Mutational steps in a minibinder against an Actinoplanes SMI1/KNR4 family protein

The target was an SMI1/KNR4 family protein from Actinoplanes, or possibly one domain of it.

Target sequence: MVLTDWHRLLTTAAGFQLRPGATEEDLALHEEQLAAVLPLQLRRLYLISDGVYDERGRWFVIWPLAELPGRNETEWAKDGPRRRELVAFGDDGTGGSFCVPRDGGPEVFLWDTLTTAPLWLANDLGDFWTSRTG

Starting binder sequence: HRRELRRLERIERALDRELAALNRENEELKDDLRELYREEERAGGGASPELLAAIAQAIADVIEIRAQIRAVYAQLWEVSEAQKRVRRAMQ

Co-folded model of the target and the binder:
């Protein structure tokens, strides 16, 4: 498995503000709160930057880790059972949520209220980020 | 220069308020659409023409609010760029 160099990827694209990285203890706590296994690439991203802010649109394209449990519980309650198989970690600025499988799988999906099914976006977070910022 | 920065800050605050209002409306529209989809599911293939029209209208409303949100993002970007230019000129 090729390890994603998140520091390089996040700093190469212009217009994103990074935050101090989360700790391993933070990750363990919030994974427990989510009852989920975050994929390795997402865990590594959070260790580099606890959330990623889009300066142009003025929103967190990747949410700070502490926000994940509450945001997901809200969507899990409001949306159907297929949404409950996913963990959202960010959004597109207009109401679509970026998600990964709850069981630790690496694929990235878009969950949008306009549909009742996830839309596949990428095989993993590295490809997701590169496609979205390239 | 300082007067122009204060003008740009007033514009920015107004756009932030508009964005907050649009985001609240977007969440309300999404909740409305969720409820309509639940009604459609309960109808089990027998949804009335009125229900189907309501779903179509709700979808259109969400698409419209997203366009408005994107327009506000574009205006906020322009303000940010103008602020950078004014600050650079003050150096």
């Amino acid at each position: 498995m090729v390890l994603t160099d998140w520091h390089r990827l996040l700093t190469t694209a212009a217009g994103f503000q990074l935050r101090p990285g989360a700790t391993e203890e933070d990750l363990a706590l919030h994974e427990e709160q989510l009852a989920a296994v975050l994929p390795l690439q997402l865990r590594r991203l959070y260790l580099i930057s606890d959330g990623v802010y889009d300066e142009r649109g003025r929103w967190f394209v990747i949410w700070p880790l502490a926000e994940l449990p509450g945001r997901n519980e809200t969507e899990w309650a409001k949306d159907g059972p297929r949404r409950r198989e996913l963990v959202a970690f960010g959004d597109d600025g207009t109401g679509g949520s970026f998600c990964v499988p709850r069981d630790g799988g690496p694929e990235v999906f878009l969950w949008d209220t306009l549909t009742t099914a996830p839309l596949w976006l990428a095989n993993d977070l590295g490809d997701f980020w590169t496609s979205r910022t390239g | 220069h300082r007067r122009e920065l204060r003008r740009l800050e007033r514009i920015e605050r107004a756009l932030d308020r508009e964005l907050a209002a649009l985001n609240r409306e977007n969440e309300e529209l999404k909740d409305d659409l969720r409820e309509l989809y639940r009604e459609e599911e309960r109808a089990g293939g027998g949804a009335s023409p009125e229900l189907l029209a309501a779903i179509a209208q709700a979808i259109a409303d969400v698409i419209e609010i997203r366009a408005q949100i994107r327009a506000v993002y574009a205006q906020l970007w322009e303000v940010s760029e103008a602020q950078k230019r004014v600050r650079r000129a003050m150096q």

All structures were computed, and each change in binding reflects how a prediction model judged that variant's interface, with nothing measured.

1. Leu33Trp/Arg34Lys, in helix 1 of the binder, greatly reduced predicted binding. In the starting design, Leu33 lay against target Thr113 and Leu114, while Arg34 formed a salt bridge with target Asp79 and rested on target Lys78 despite their like charges. The variant could not be placed reliably on the target. Tryptophan may have been too bulky, or lysine a poor substitute for arginine's broad guanidinium group, but the two effects could not be separated. The starting design remained the parent sequence.

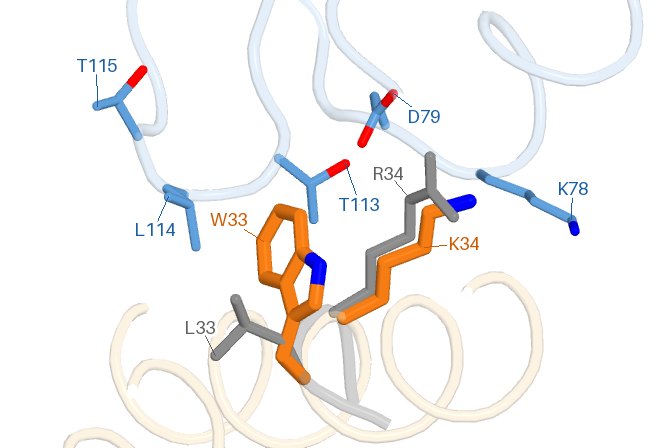
Leu33Trp/Arg34Lys overlaid on the parent pose, with old side chains in gray, new ones in orange, and target Lys78, Asp79, Thr113, Leu114 and Thr115 in blue. Throughout, dashed lines are the polar contacts of just the one model drawn; the discussion ignores those that don't recur across predictions.

2. The Glu12Leu/Asp16Phe variant was predicted to bind much more weakly and was discarded. The two acidic residues, one turn apart on helix 1, had both formed salt bridges with target Arg58. Their hydrophobic replacements could offer that arginine no counter-charge, a plausible reason why no dependable binding mode emerged.

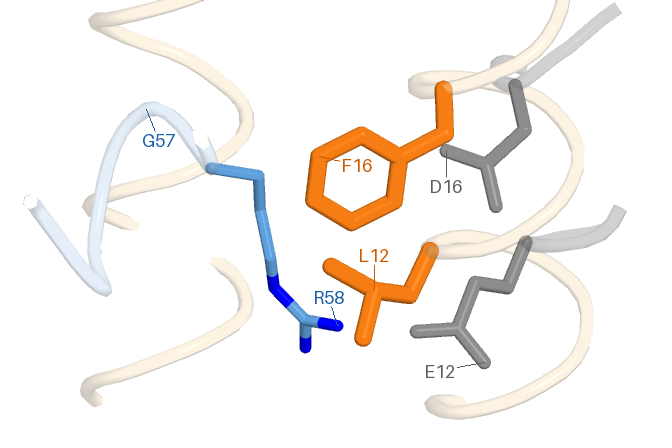
Glu12Leu/Asp16Phe beside target Gly57 and Arg58.

3. Ile69Met/Leu76Ile, in helix 2, left predicted binding essentially unchanged. Ile69 had only grazed target Gly93 and Thr94, whereas the longer methionine settled against Thr94. Conversely, Leu76 had rested on target Arg58, whereas isoleucine made only marginal contact with target Arg56 and Arg58. A small gain may have offset a small loss, or neither contact mattered much. The parent sequence was retained.

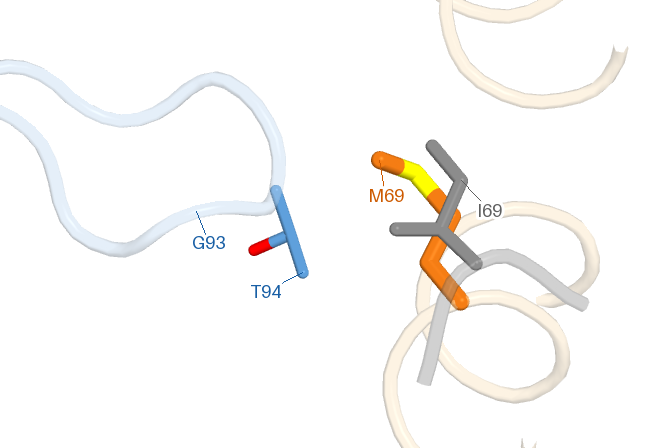
Ile69Met beside target Gly93 and Thr94.

4. With Arg34Leu/Arg38Glu, predicted affinity fell sharply, and the pair was not kept. Leucine could not reproduce the salt bridge from binder Arg34 to target Asp79. Arg38, a turn further along helix 1, had only brushed target Lys78. The variant had no reliable placement, so its contacts could not be assessed, but the loss of Arg34 was a feature shared with step 1.

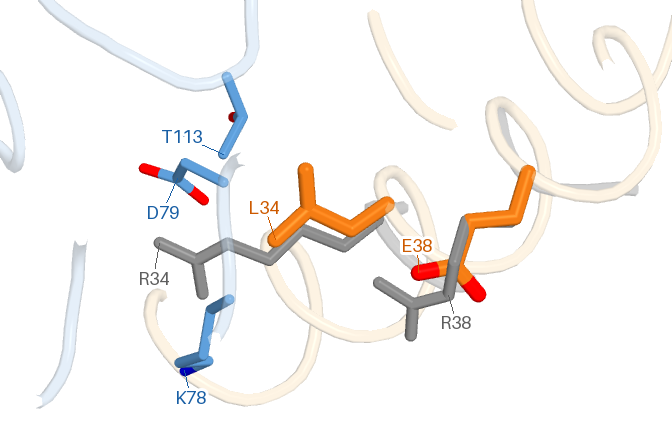
Arg34Leu/Arg38Glu with target Lys78, Asp79 and Thr113.

5. The modelled interface deteriorated with Ile69Val/Arg70Lys, two conservative mutations in helix 2. Valine, like the isoleucine before it, made only glancing contact with target Gly93 and Thr94. Lys70 lay against target Thr94, which Arg70 had scarcely reached. These contacts did not explain the decline, and neither mutation was carried forward.

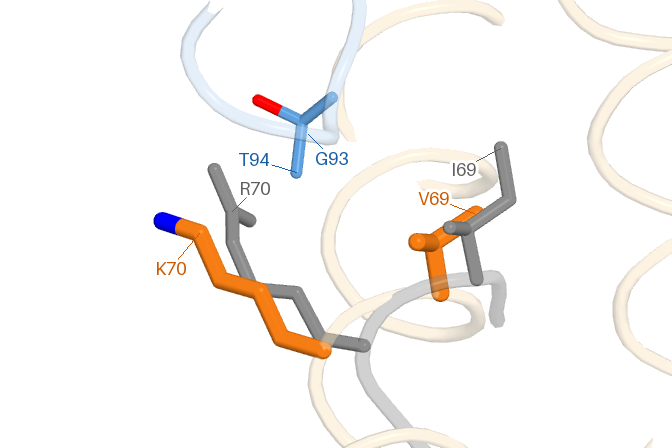
Ile69Val/Arg70Lys near target Gly93 and Thr94.

6. Asp31Tyr/Arg34Gln was predicted to be severely damaging and was rejected. In the parent sequence these helix 1 residues formed complementary charge pairs, binder Asp31 with target Lys78 and binder Arg34 with target Asp79. Neutral replacements could sustain neither salt bridge, which may explain why the model found no convincing arrangement of the complex. The contribution of Asp31 alone was not resolved.

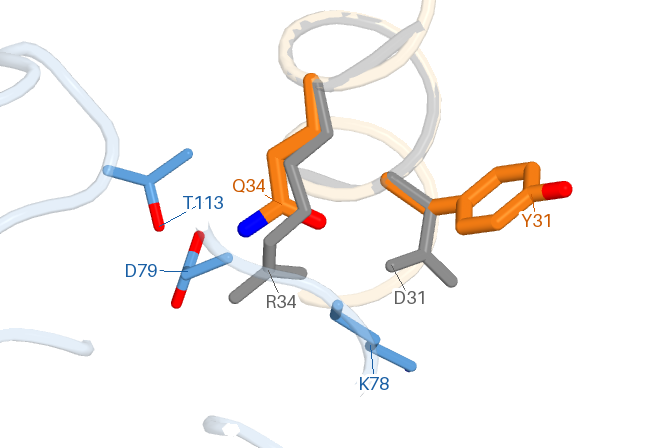
Asp31Tyr/Arg34Gln superimposed on the parent pose, with target Lys78, Asp79 and Thr113.

7. The single mutation Asp16Gln strongly reduced predicted binding and was not adopted. The salt bridge from binder Asp16 to target Arg58 gave way to a faint contact from the neutral amide. This suggested that, in this parent sequence, the negative charge at position 16 mattered, even with binder Glu12 still present nearby.

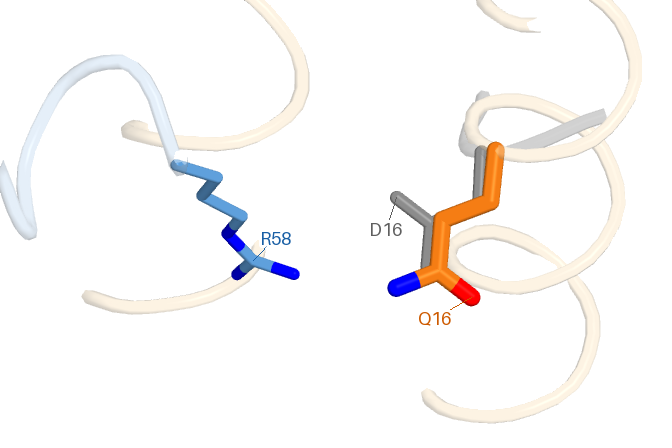
Asp16Gln next to target Arg58.

8. Predicted affinity rose with Arg66Lys, in helix 2. Lysine preserved the arginine's interactions: a salt bridge with target Asp112, a hydrogen bond to the backbone of target Thr94, and packing against Thr94 and Leu114. The gains appeared elsewhere, as binder Arg34 came to rest on target Thr113 and binder Ile63 on target Leu114. The smaller charged group may have allowed both helices to seat more closely against this target loop. The variant became the parent sequence.

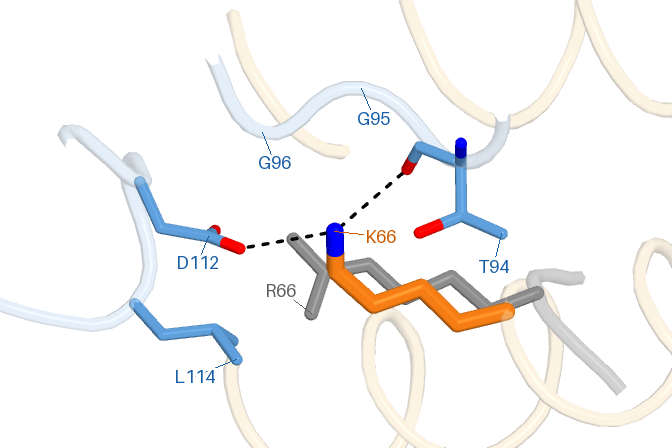
Arg66Lys among target Thr94, Gly95, Gly96, Asp112 and Leu114.

9. The Arg34Trp/Lys66Tyr variant was predicted to bind far more weakly than the new parent sequence and was dropped. Large aromatic residues replaced the two cations that had paired with target Asp79 and Asp112, respectively, and the binder's position became uncertain. Lost charge pairing and added bulk were both plausible causes.

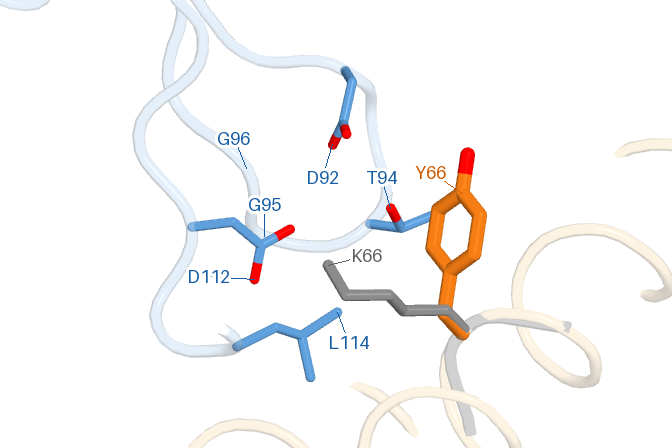
Lys66Tyr laid onto the parent pose, with target Asp92, Thr94, Gly95, Gly96, Asp112 and Leu114.

10. Arg34Ala alone caused a large fall in predicted affinity. Alanine still touched target Lys78, but the salt bridge with target Asp79 and the packing against target Thr113 were gone. Removing the like charge near Lys78 evidently did not compensate. This step isolated the importance of Arg34, which was retained, and suggested that its loss contributed to the outcomes of steps 1, 4, 6 and 9. Since even the lysine variant had fared badly, albeit with a second mutation, arginine's reach and shape may have mattered along with its charge.

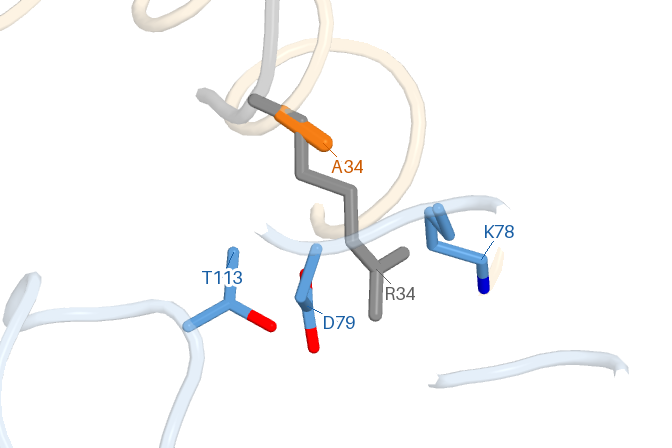
Arg34Ala with target Lys78, Asp79 and Thr113.

11. Asp16Leu/Trp77Asp was predicted to be tolerated, with no clear change in binding. Leu16 lost the salt bridge with target Arg58 and hardly touched that residue. On helix 2, Asp77 formed a salt bridge with target Arg56, against which the tryptophan had packed. Given the heavy cost of losing Asp16 in step 7, the new charge pair may have compensated for the old one. Alternatively, the parent sequence carrying Lys66 may have depended less on Asp16. The mutations were not carried forward.

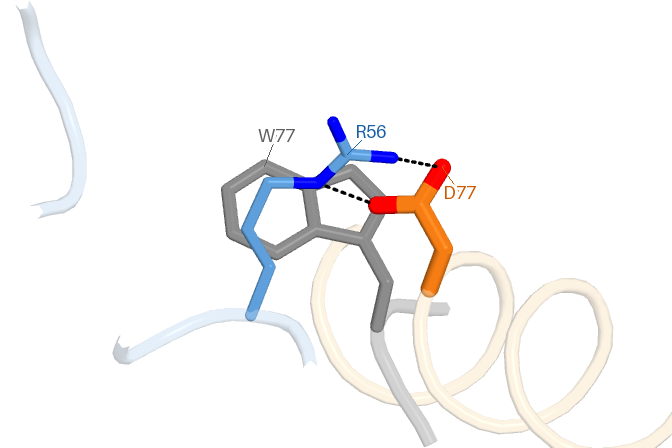
Trp77Asp beside target Arg56.

12. Predicted binding was about the same after Glu12Thr, and the parent sequence stood. Glu12 had lain along target Arg58 and formed a salt bridge with it, whereas the short, neutral threonine made no persistent target contact. That bridge therefore appeared dispensable, perhaps because binder Asp16 remained available to pair with the same arginine.

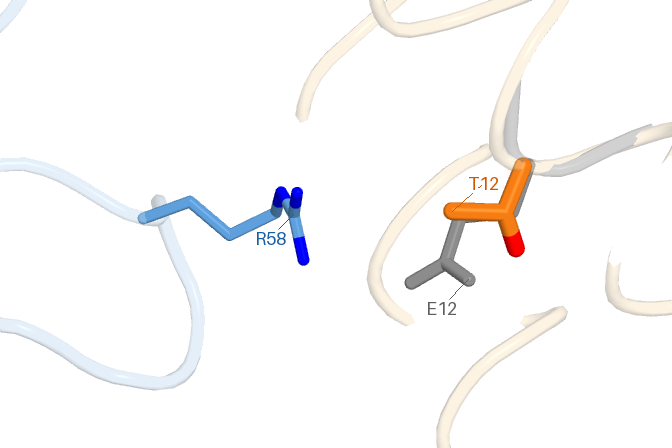
Glu12Thr near target Arg58.

13. Leu76Ala had little effect on predicted affinity. Shortening this helix 2 side chain replaced its packing against target Arg58 with fleeting contacts to target Arg56 and Arg58. Together with step 3, this implied that hydrophobic bulk at position 76 contributed little. Leucine stayed in the parent sequence.

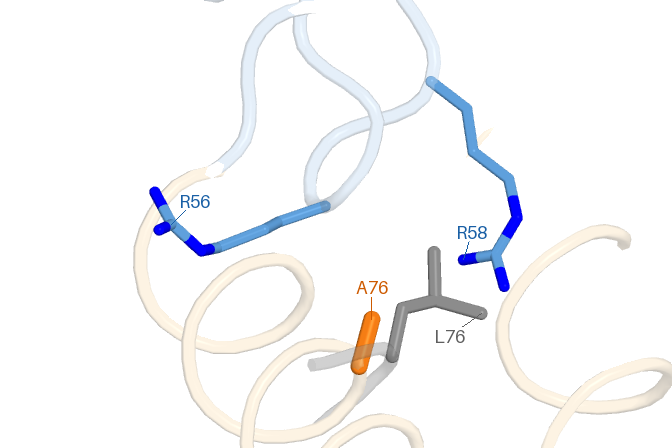
Leu76Ala with target Arg56 and Arg58.

14. Trp77Tyr was predicted to be neutral and was not taken up. Tyrosine lay against target Arg56 as tryptophan had, consistent with the ability of either aromatic ring to offer a flat surface to an arginine. The larger indole gave no apparent advantage at this end of the interface.

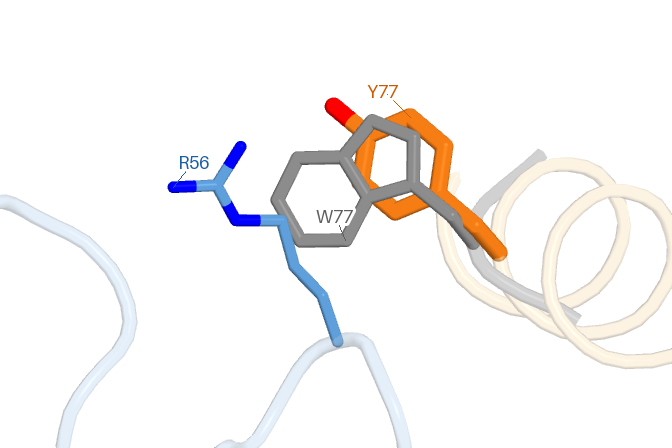
Trp77Tyr next to target Arg56.

15. The modelled interface improved with Lys30Arg/Tyr73Gln, and this variant became the parent sequence. On helix 1, Lys30 had hydrogen-bonded to the backbone of target Gly95 and leaned on target Thr113. Arg30 kept both contacts and added a salt bridge with target Asp112, hydrogen bonds to Thr113 and the Thr94 backbone, and packing against Gly95. On helix 2, Tyr73 had covered target Gly57, Trp59 and Gly93 and hydrogen-bonded to the Gly93 backbone. Gln73 packed only against Gly57 but bonded to the backbones of both glycines. Elsewhere, binder Arg34 gained a hydrogen bond to target Thr113, while binder Lys66 gained a salt bridge with target Asp92 and lost its bond to the Thr94 backbone. Guanidinium and amide groups can each make several hydrogen bonds, which probably suited the accessible backbone of these glycine-containing loops, although neither mutation could be credited separately.

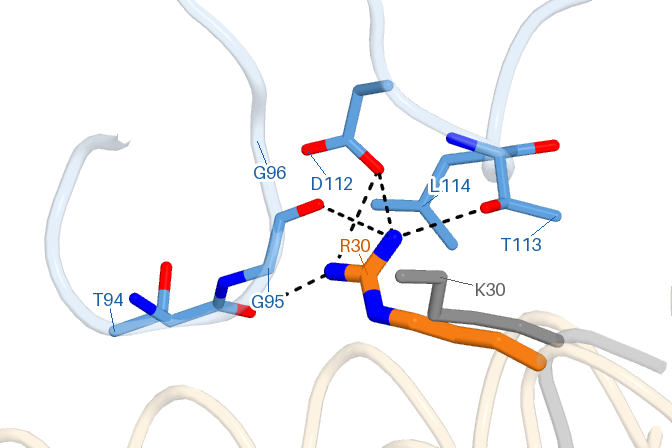
Lys30Arg among target Thr94, Gly95, Gly96, Asp112, Thr113 and Leu114.

16. Arg30Glu/Trp77Arg reduced predicted binding and was set aside. Glu30 still touched target Thr113, but it lacked the arginine's hydrogen bonds and placed a negative charge near target Asp112. Arg77 packed against target Arg56, as tryptophan had. Binder Lys66 lost its bridge to target Asp92 and exchanged a hydrogen bond to target Thr94 for one to that residue's backbone, and binder Tyr37 lost its packing against target Thr116. New contacts, from binder Gln73 to target Trp59 and a salt bridge from binder Glu81 to target Arg56, did not make up the difference. Charge reversal at position 30 seemed the likelier cause, though Arg77 could also have contributed.

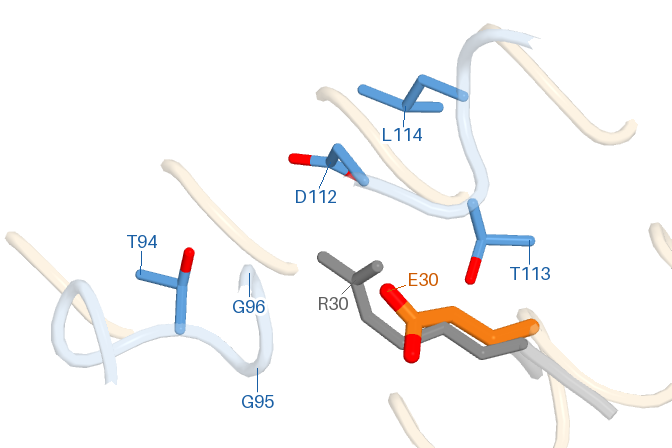
Arg30Glu with target Thr94, Gly95, Gly96, Asp112, Thr113 and Leu114.

17. The Arg30Gln/Tyr37Arg variant was predicted to bind about as tightly as the parent sequence, which was kept. Gln30 retained packing and a hydrogen bond with target Thr113 but lost the contacts to target Thr94, Gly95 and Asp112. Arg37, on helix 1, gave up the tyrosine's packing against target Thr116, preserved its hydrogen bond to the backbone of target Leu114, and added one to that of Thr113. Binder Leu33 no longer packed against Leu114, binder Arg34 lost its hydrogen bond to Thr113, and binder Lys66 traded its bridge with target Asp92 for a bond to the Thr94 backbone. Either Arg37 offset these losses, or a neutral polar residue at position 30 was sufficient.

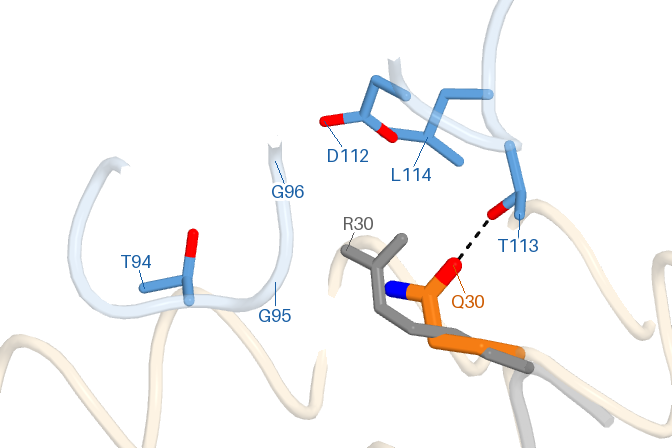
Arg30Gln beside target Thr94, Gly95, Gly96, Asp112, Thr113 and Leu114.

The best design overall came from step 15 and carried Lys30Arg/Arg66Lys/Tyr73Gln. Its predicted binding was greatly improved over that of the starting design, and its interface was modelled with confidence.

Final binder sequence: HRRELRRLERIERALDRELAALNRENEELRDDLRELYREEERAGGGASPELLAAIAQAIADVIEIKAQIRAVQAQLWEVSEAQKRVRRAMQ

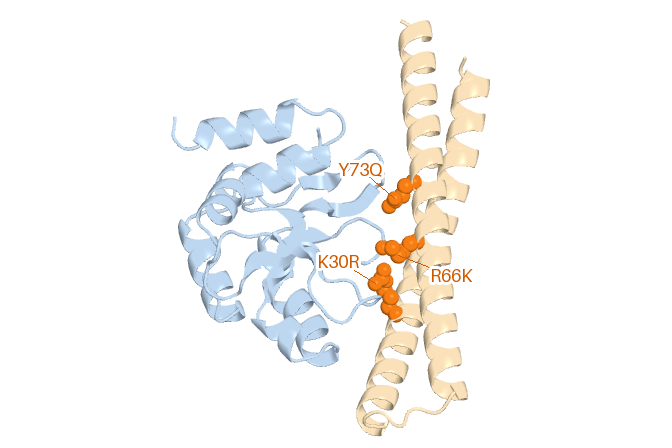
The whole final complex, with the target in pale blue, the binder in pale orange, and the side chains introduced by Lys30Arg/Arg66Lys/Tyr73Gln as orange spheres.

Taken together, the predictions favored a binder whose two helices met a site made mostly of loops with matched charges and hydrogen bonds to the backbone. The clearest requirement was arginine at binder position 34, reaching target Asp79 and Thr113. At position 66, lysine was preferred to arginine, and in the final model it bridged target Asp92 and Asp112. Arginine at position 30 and glutamine at position 73 were favored as a pair, bonding between them to the target backbone at Gly57 and from Gly93 to Gly95, although glutamine at 30 was tolerated alongside Arg37. Binder Leu33, Val62 and Ile63 supplied aliphatic packing around target Leu114, and binder Asp31 paired with target Lys78, but none of these was varied alone.

Near target Arg56 and Arg58, the predictions favored keeping an acidic partner, particularly binder Asp16, whose loss was tolerated only in a variant that also carried Asp77 and Lys66. Binder positions 12, 76 and 77 were more permissive and each accepted a smaller side chain. The predictions argued against replacing Arg34 and, less certainly because the mutations came in pairs, against an acid at position 30 facing target Asp112, bulky aromatics at positions 33 and 66, and the combination of Val69 with Lys70.